User: The target is octopus profilin: MENPLMILQEILMKTQHVQQAAIVDARSNMVKASSIGFTLDYEALANFQFAFKNPMLIRERGLEYNKMLYTVVRAEPDVVYAKLDKRGIVLVKTNTFIVVATYIEGMYPSVCVEAVERLADYLKFKNK

The starting antibody Fv, numbered sequentially along each chain: VH: DVQLVESGGGLVQPGGSRKLSCAASGFTFDNYGMHWVRQAPEMGLEWVAYIHRDGGDKYYGDTVKGRFTISRDNPKNTLFLQMTSLRSEDTAMYYCARINLFHKGKGVQESYWGQGTSVTVSS VL: NIMLTQSPSSLAVSAGERVTMSCKSTQSVLDSQYKVNLLAWYQQKPGQSPKLLIYWASTRESGVPDRFTGSGSGTDFTLTINSVQPEDLAVYYCHQYYEYITFGGGTKLEIK

In silico complex, binder last:
């Protein structure tokens, strides 16, 4: 990936329906790019990795982030959507990366989801 | 009080199809995800499939992926397993199960199994 | 996929003896969010469906006698029966639910 912060800003942040976003190395959990103020500690990244490893269980358990438990509404090996009231988390995994995005009240979840999926599709097309 | 009763097994030829049913009672069926687990004669247990409580998300073991389809009819308290392209290695007792994979607290990790229905794939 | 290897495959003991059986996974089954091992033990008596004994590696299911003890963490797990009773004749399976579900090959316990 030649400029991950620029890609994150152009595809995700410019929609104005993404609160915070990051591109994370899928194997190492190294954050390659992140919006300003998006804190992704070890436990958050470990939970995101677990969600992809066991989508069946994550739908029952829920996904904890920032001390809040989100209800998982879709879980597949490479896609997890979670909601808590008017906020949500969107995770999409490619061969090389995890794309993370959040939205809050006033943002359209469908726009956030479509943007994340578009970024992930771009990465997959580049064999990433 | 929880009861799971499988049906629809029997003898089938290789390449054939069979649909198994599981009738559930004694609990609120649409509150729980459901599993199919099989056991070949004198062999161990093999997980086959899981379906989420609302019928949305479905998951399959590697040996049956692409050939078997799990489904549910929540108004009728019934779980199904549609099997196609059957092979001799699919010969097994098929169990319907409610396996509560994750809840904390007393009695939250519960496992209820039916008596099974036998499928034999033979020429 | 996580594979589970159980040993021994079978054993025979006298009533009252202590039995230990092993389950080893190819990867850790520890849930980082709740800090519990996503591993369970099942008992299957002849002609019966499996029955849950132990979940989270070491927590006994309600109604399971105290003689059944689960232990271990990460990749190495043990089921111990401190004083085997005649009714414990069964095959014992471990199963993990960290990455989908897999079962071990089973340990058959016979009573002499």
């Amino acid at each position: 990936m030649e400029n991950p912060l620029m890609i994150l800003q152009e595809i995700l942040m410019k929609t104005q329906h993404v609160q915070q976003a990051a591109i994370v190395d899928a194997r190492s959990n190294m954050v390659k790019a992140s919006s300003i103020g998006f804190t992704l500690d070890y436990e958050a990244l470990a939970n995101f990795q677990f969600a992809f490893k066991n989508p069946m269980l994550i739908r029952e358990r829920g996904l904890e982030y920032n001390k809040m438990l989100y209800t998982v509404v879709r879980a597949e090996p490479d896609v997890v959507y979670a909601k808590l009231d008017k906020r949500g988390i969107v995770l999409v995994k490619t061969n090389t990366f995890i794309v993370v995005a959040t939205y809050i009240e006033g943002m359209y979840p469908s726009v956030c989801v479509e943007a994340v999926e578009r970024l992930a599709d771009y990465l997959k097309f580049k064999n990433k | 009080d929880v009861q799971l009763v499988e049906s629809g097994g029997g003898l089938v030829q290789p390449g054939g199809s069979r649909k198994l049913s599981c009738a559930a009672s004694g609990f609120t069926f649409d509150n729980y995800g459901m599993h199919w687990v099989r056991q070949a004669p004198e062999m161990g247990l093999e997980w086959v499939a899981y379906i989420h409580r609302d019928g949305g998300d479905k998951y399959y073991g590697d040996t049956v992926k692409g050939r078997f389809t799990i489904s549910r009819d929540n108004p009728k308290n019934t779980l199904f397993l549609q099997m196609t392209s059957l092979r001799s290695e699919d010969t097994a007792m098929y169990y319907c199960a409610r396996i509560n994979l994750f809840h904390k607290g007393k009695g939250v990790q519960e496992s209820y199994w039916g008596q099974g229905t036998s499928v034999t794939v033979s020429s | 996929n996580i594979m589970l290897t159980q040993s021994p495959s079978s054993l025979a003991v006298s009533a009252g003896e202590r039995v230990t059986m092993s389950c080893k996974s190819t990867q850790s089954v520890l849930d980082s969010q709740y800090k519990v091992n996503l591993l369970a033990w099942y008992q299957q008596k002849p002609g019966q469906s499996p029955k849950l004994l132990i979940y989270w590696a070491s927590t006994r299911e309600s109604g399971v006698p105290d003689r059944f003890t689960g232990s271990g963490s990460g990749t190495d797990f043990t089921l111990t029966i401190n004083s085997v009773q005649p009714e414990d004749l069964a095959v014992y399976y471990c199963h993990q639910y960290y990455e989908y579900i897999t079962f071990g090959g089973g340990t058959k316990l016979e009573i002499k």

All structures and binding effects here are computed estimates, untested by experiment.

The first step is heavy Y50Q with light Y98L and I101L. On the target, heavy Tyr50 touches Met56 and hydrogen-bonds to Glu60, light Tyr98 contacts Phe50, Lys53 and Asn54, and light Ile101 touches Met56. What is the expected effect on binding?

Advisor: Binding is expected to weaken. Heavy Gln50 loses the Glu60 bond, light Leu98 keeps Phe50 and Asn54, and light Leu101 lets go of Met56. Heavy Asp57 and Tyr59 also lose their bonds to the target's Ala75 backbone, suggesting a looser fit overall.

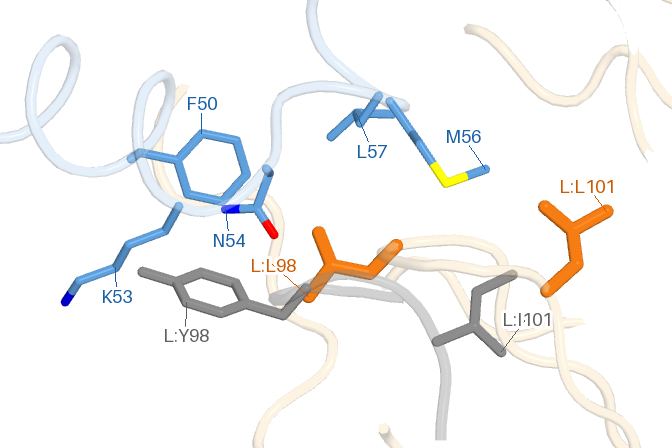
Light Y98L and I101L near target Phe50 and Met56, with old side chains gray, new ones orange and target residues blue. The close-ups each come from a single predicted structure, whose polar contacts are dashed; the description keeps to bonds found in a majority of the models.

User: Next come heavy Y50L and light D31H and Q33D. Besides heavy Tyr50's contacts, this involves light Asp31's salt bridge to target Arg61 and light Gln33's hydrogen bonds to Asn47, Arg61 and the Glu64 backbone. How does the predicted favourability of binding change?

Advisor: It drops sharply, and no reliable pose emerges. Losing the salt bridge while placing an acid near Glu64 may be responsible.

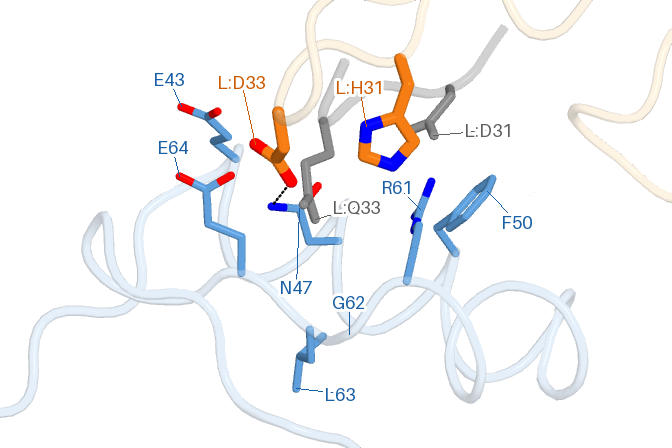
Light Q33D and D31H near target Asn47, Arg61 and Glu64.

User: Take light Q33E and Y100R. Light Gln33 lies against target Arg61 and Glu64, and light Tyr100 against Pro55. Which is predicted to bind more tightly, this variant or the current lead?

Advisor: The current lead, by far. The variant cannot be placed with confidence. Light Glu33 may repel Glu64, and arginine may cover the nonpolar Pro55 less well than a ring does.

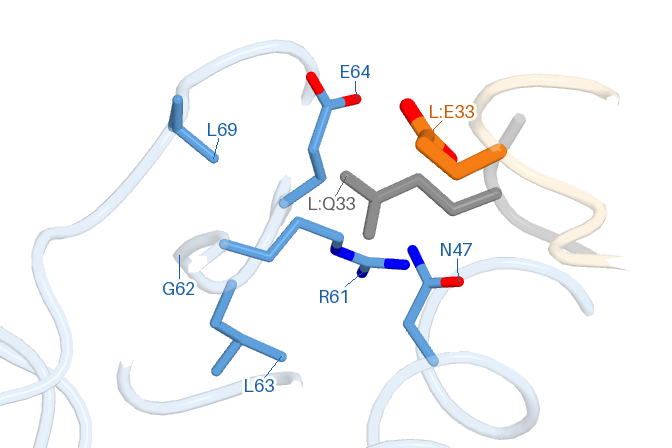
Light Q33E near target Asn47, Arg61 and Glu64.

User: Light Tyr97 bonds to target Asn54 through its backbone, and light Glu99 grazes Lys53 and Asn54. What should light Y97F and E99D do to binding?

Advisor: Little effect is expected. Light Phe97 keeps the backbone bond, which needs no hydroxyl. Light Asp99 forms a salt bridge with Lys53, perhaps too exposed to water to add much.

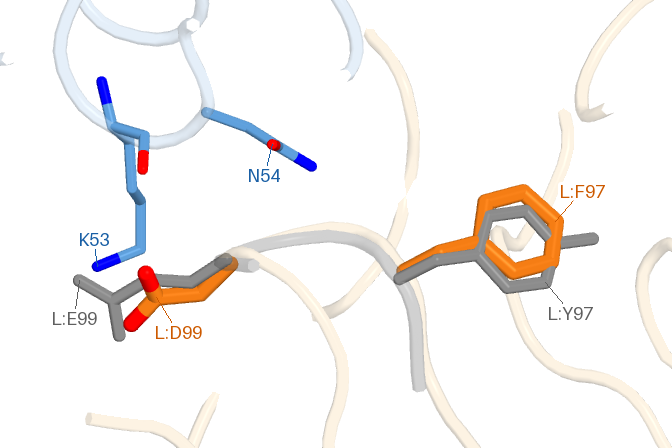
Light E99D and Y97F beside target Lys53 and Asn54.

User: Heavy His52 rests on and hydrogen-bonds to target Arg59, while light Gln33 bonds to Asn47, Arg61 and Glu64. How do heavy H52Y and light Q33D affect the computed favourability of binding?

Advisor: It goes down. Heavy Tyr52 touches Arg59 and Glu60 without the hydrogen bond, and light Asp33 only brushes Glu43 and Asn47. Light Lys35 also loses its salt bridge to target Glu43. The lost polar pairings probably outweigh the added packing.

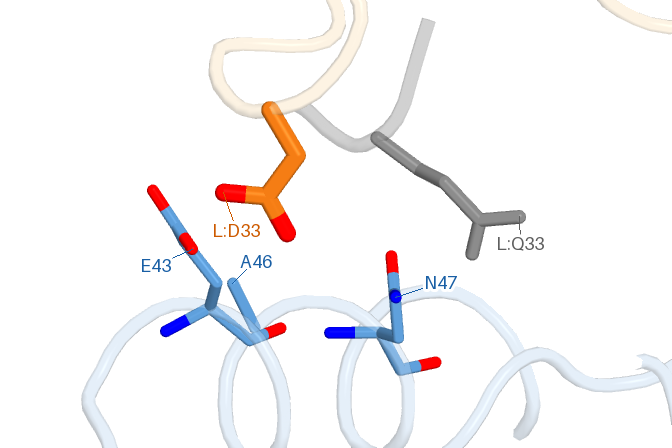
Light Q33D near target Glu43 and Asn47, with the old binder laid onto the new pose.

User: Now heavy Y50A and D57V. Heavy Tyr50 contacts target Met56 and Glu60, and heavy Asp57 pairs with Arg59 and bonds to the Ala75 backbone. Is the variant or the current lead predicted to bind more tightly?

Advisor: Neither; they look equivalent. Heavy Ala50 still touches Met56, but heavy Val57 hardly reaches Ala75, and heavy Asp54 also loses its salt bridge to Arg59. The contacts don't explain why these losses are tolerated.

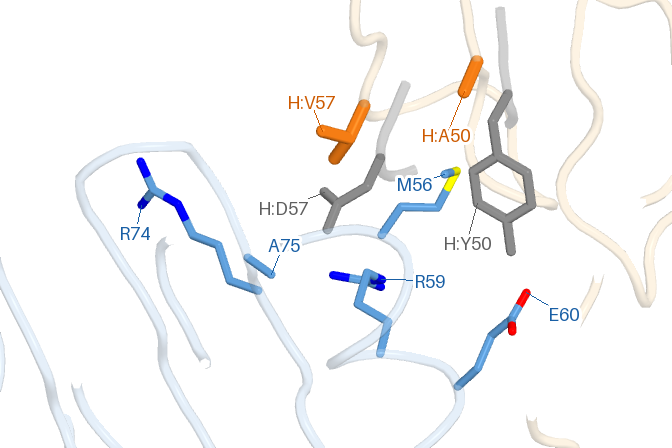
Heavy D57V and Y50A near target Met56, Arg59, Glu60 and Ala75.

User: This step combines heavy Y50I with light D31W and Y100N. The old residues contact target Met56 and Glu60, Arg61, and Pro55, respectively. What is the expected effect?

Advisor: Binding is expected to weaken greatly, with no dependable pose. Removing both the charge facing Arg61 and the ring covering Pro55 is a plausible cause.

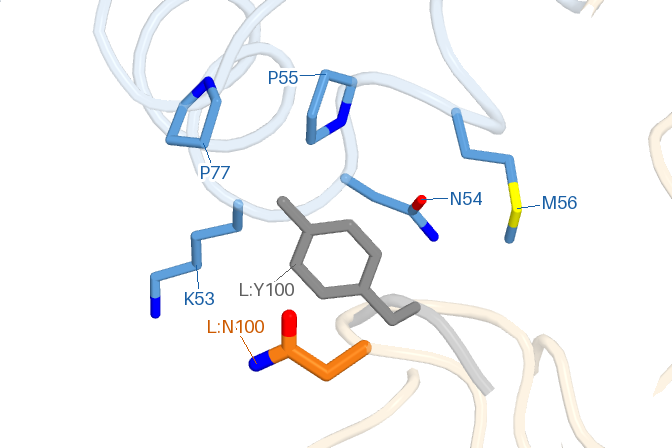
Light Y100N near target Pro55 and Met56, with the variant laid onto the earlier design's pose.

User: Consider heavy Y50T and L101Q with light Y98L. On the target, heavy Tyr50 meets Met56 and Glu60, heavy Leu101 meets Leu57, and light Tyr98 meets Phe50, Lys53 and Asn54. What happens to the predicted favourability of binding?

Advisor: It goes up, and this variant becomes the current lead. Heavy Thr50 keeps Met56, heavy Gln101 makes a backbone hydrogen bond to Glu60, and light Leu98 sits against Phe50 and Asn54. The new bond may help, though light Gln33 and Lys35 lose polar contacts and no swap can be credited alone.

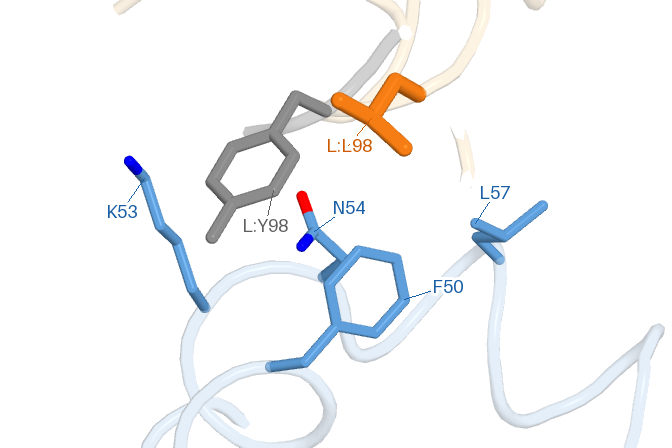
Light Y98L near target Phe50, Lys53 and Asn54.

User: Next are heavy Q109K and light Q33F. Heavy Gln109 has no stable target contact, while light Gln33 now bonds to Arg61 and lies against it and Glu64. Which is predicted to bind more tightly, variant or current lead?

Advisor: The variant, which takes over as the current lead. Light Phe33 spreads across Arg61, Glu64 and Leu69, and light Leu98 gains target Leu57. A ring plausibly suits leucine and the carbon stems of those charged residues. Heavy Lys109 makes no lasting contact but could contribute indirectly.

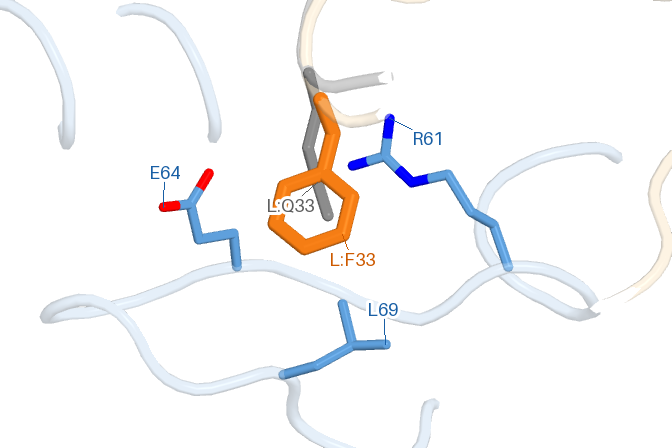
Light Q33F beside target Arg61, Glu64 and Leu69.

User: Heavy Thr50 touches target Met56, and heavy Asn100 has no steady partner. What is expected of heavy T50Y and N100T?

Advisor: They are expected to enhance binding, and both carry forward. The restored heavy Tyr50 packs against Met56 and Glu60 and regains the Glu60 hydrogen bond, while heavy Asp57 settles against Arg59. Tyrosine's reach may help in this setting, although heavy Thr100, still off the target, could matter too.

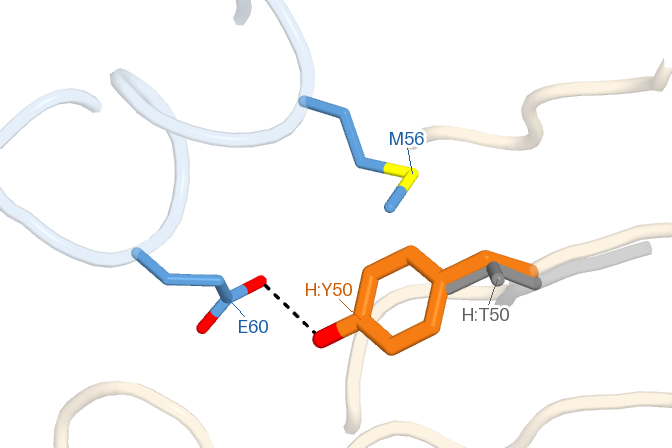
Heavy T50Y beside target Met56 and Glu60.

User: Heavy Gly107 makes no stable contact, and light Tyr97 now just grazes target Leu57. How do heavy G107P and light Y97A affect the computed favourability of binding?

Advisor: It rises, making this the current lead. The contacts don't explain it: neither new residue gains any, and light Leu98 loses Leu57. Proline might stiffen the third heavy-chain loop in a useful shape.

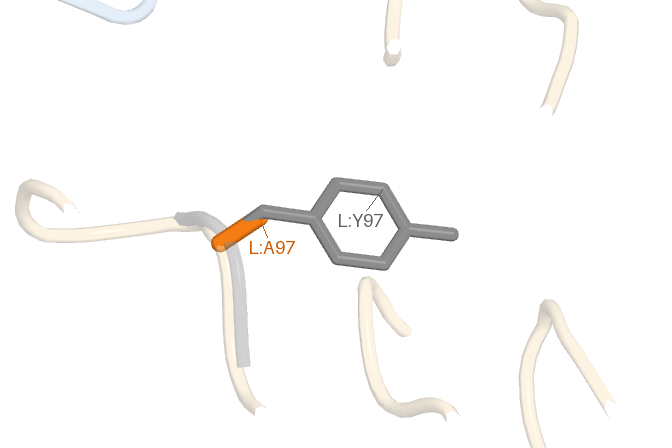
Light Y97A, with no target residue near enough to draw.

User: Take heavy Y59D and light L38Y. Heavy Tyr59 covers target Pro55 and Met56 and bonds to the Ala75 backbone, while light Leu38 brushes Leu57. Is this variant or the current lead predicted to bind more tightly?

Advisor: The current lead, by a wide margin. Light Tyr38 packs against Leu57, but heavy Asp59 scarcely reaches Met56, and heavy His52 loses target Arg59. A short acid is probably a poor cover for this nonpolar patch.

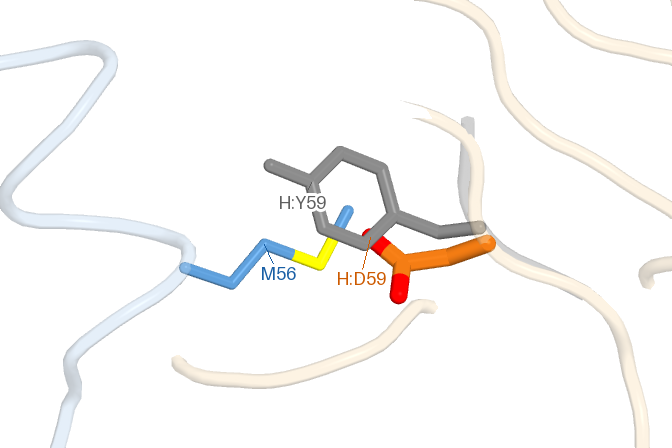
Heavy Y59D near target Met56, with the old binder laid onto the new pose.

User: Heavy Tyr59 and light Tyr100 both rest on target Pro55 and Met56, the former also bonding to Ala75. What should heavy Y59W and light Y100V do?

Advisor: They are expected to diminish binding greatly. Heavy Trp59 keeps Pro55 and Met56 and adds Arg59, but lacks the Ala75 bond. Light Val100 touches only Met56. Nonpolar character alone seems insufficient, so tyrosine's shape or hydroxyl may matter.

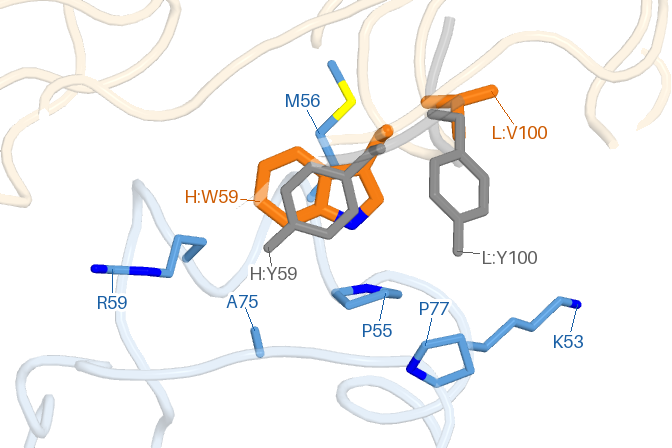
Heavy Y59W and light Y100V near target Pro55, Met56, Arg59 and Ala75.

User: Now heavy D54N and Y59D. Heavy Asp54 forms a salt bridge with target Arg59, and heavy Tyr59 contacts Pro55, Met56 and Ala75. How does the predicted favourability of binding respond?

Advisor: It falls steeply. Heavy Asn54 loses contact, and heavy Trp47 slips off Met56. New salt bridges, from heavy Asp59 to target Arg59 and heavy Arg53 to target Glu60, apparently cannot replace the lost packing and pairing.

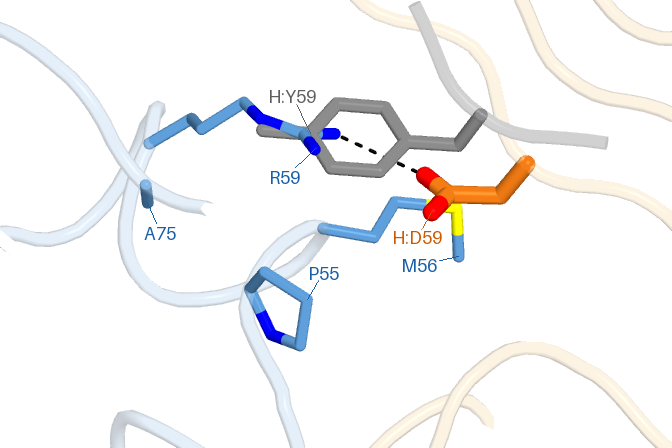
Heavy Y59D near target Pro55, Met56, Arg59 and Ala75.

User: Light Asp31 pairs with target Arg61, and light Ile101 packs against Met56. Which is predicted to bind more tightly, the current lead or light D31Y with I101N?

Advisor: The current lead, by a long way. Light Tyr31 touches and hydrogen-bonds to Arg61 but offers no opposing charge, and polar light Asn101 barely meets Met56. Either loss could be costly.

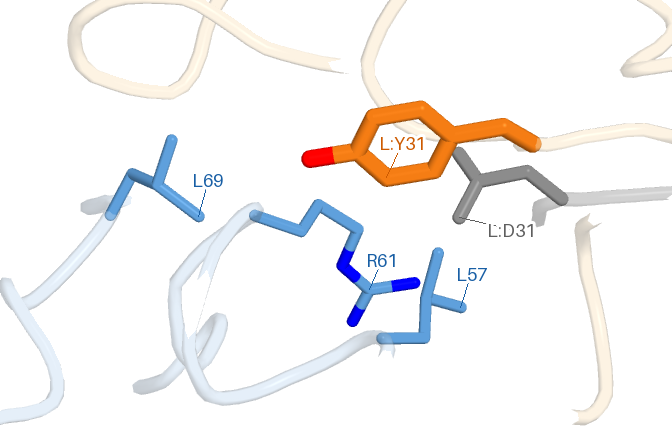
Light D31Y near target Leu57, Arg61 and Leu69.

User: Heavy Gly105 grazes target Glu60, Arg61 and Leu69, and light Glu99 now has a salt bridge to Lys53. What is the expected effect of heavy G105Q and light E99D?

Advisor: Essentially none is expected, so the current lead stays. Heavy Gln105 hydrogen-bonds to target Thr71 and the Arg61 backbone, while light Asp99 loses the salt bridge. Gain and loss may cancel.

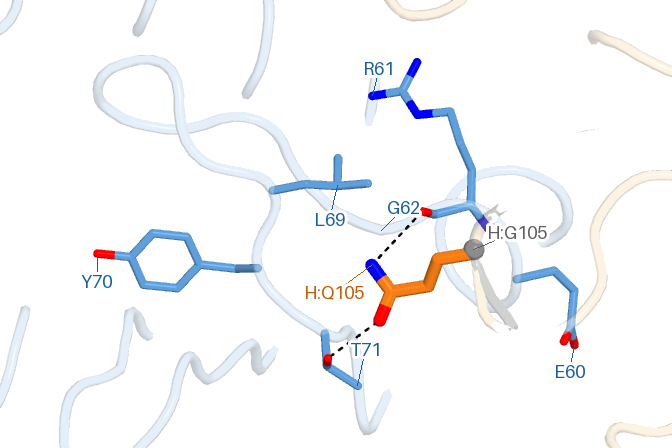
Heavy G105Q near target Arg61 and Thr71.

User: Which design is best overall, and what does this target want?

Advisor: The best comes from step eleven, carrying heavy N100T, L101Q, G107P and Q109K and light Q33F, Y97A and Y98L. It has a confidently modelled interface and is predicted to bind far better than the start.

Its sequence: VH: DVQLVESGGGLVQPGGSRKLSCAASGFTFDNYGMHWVRQAPEMGLEWVAYIHRDGGDKYYGDTVKGRFTISRDNPKNTLFLQMTSLRSEDTAMYYCARITQFHKGKPVKESYWGQGTSVTVSS VL: NIMLTQSPSSLAVSAGERVTMSCKSTQSVLDSFYKVNLLAWYQQKPGQSPKLLIYWASTRESGVPDRFTGSGSGTDFTLTINSVQPEDLAVYYCHQALEYITFGGGTKLEIK

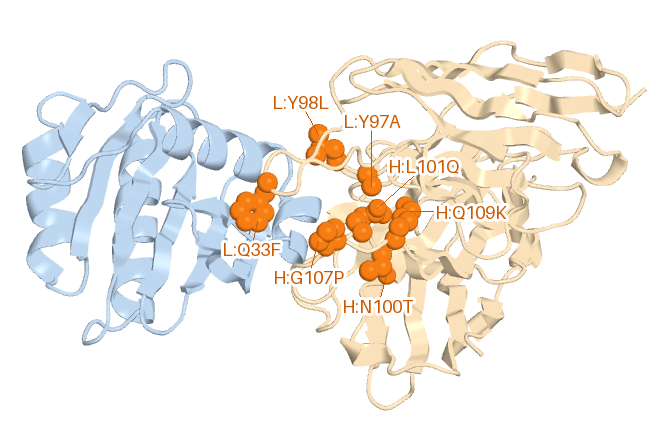
The whole final complex, with the target pale blue, the binder pale orange and side chains that differ from the start as orange spheres.

The predictions favor nonpolar cover over target Pro55 and Met56, supplied by heavy Trp47 and Tyr59 and light Tyr100 and Ile101, with heavy Tyr59 also bonding to the Ala75 backbone. At target Arg61 they favor an acid at light 31 beside rings at light 33 and 34 and heavy 102. Light Leu98 suits target Phe50. Heavy His52, Asp54 and Asp57 meet target Arg59, and heavy Tyr50 reaches Glu60, though heavy 50 and 57 tolerate some change.

They disfavor acids at light 33 and replacing heavy Tyr59 or light Asp31, Tyr100 or Ile101. Since every step combines swaps, these preferences are inferred from recurring patterns.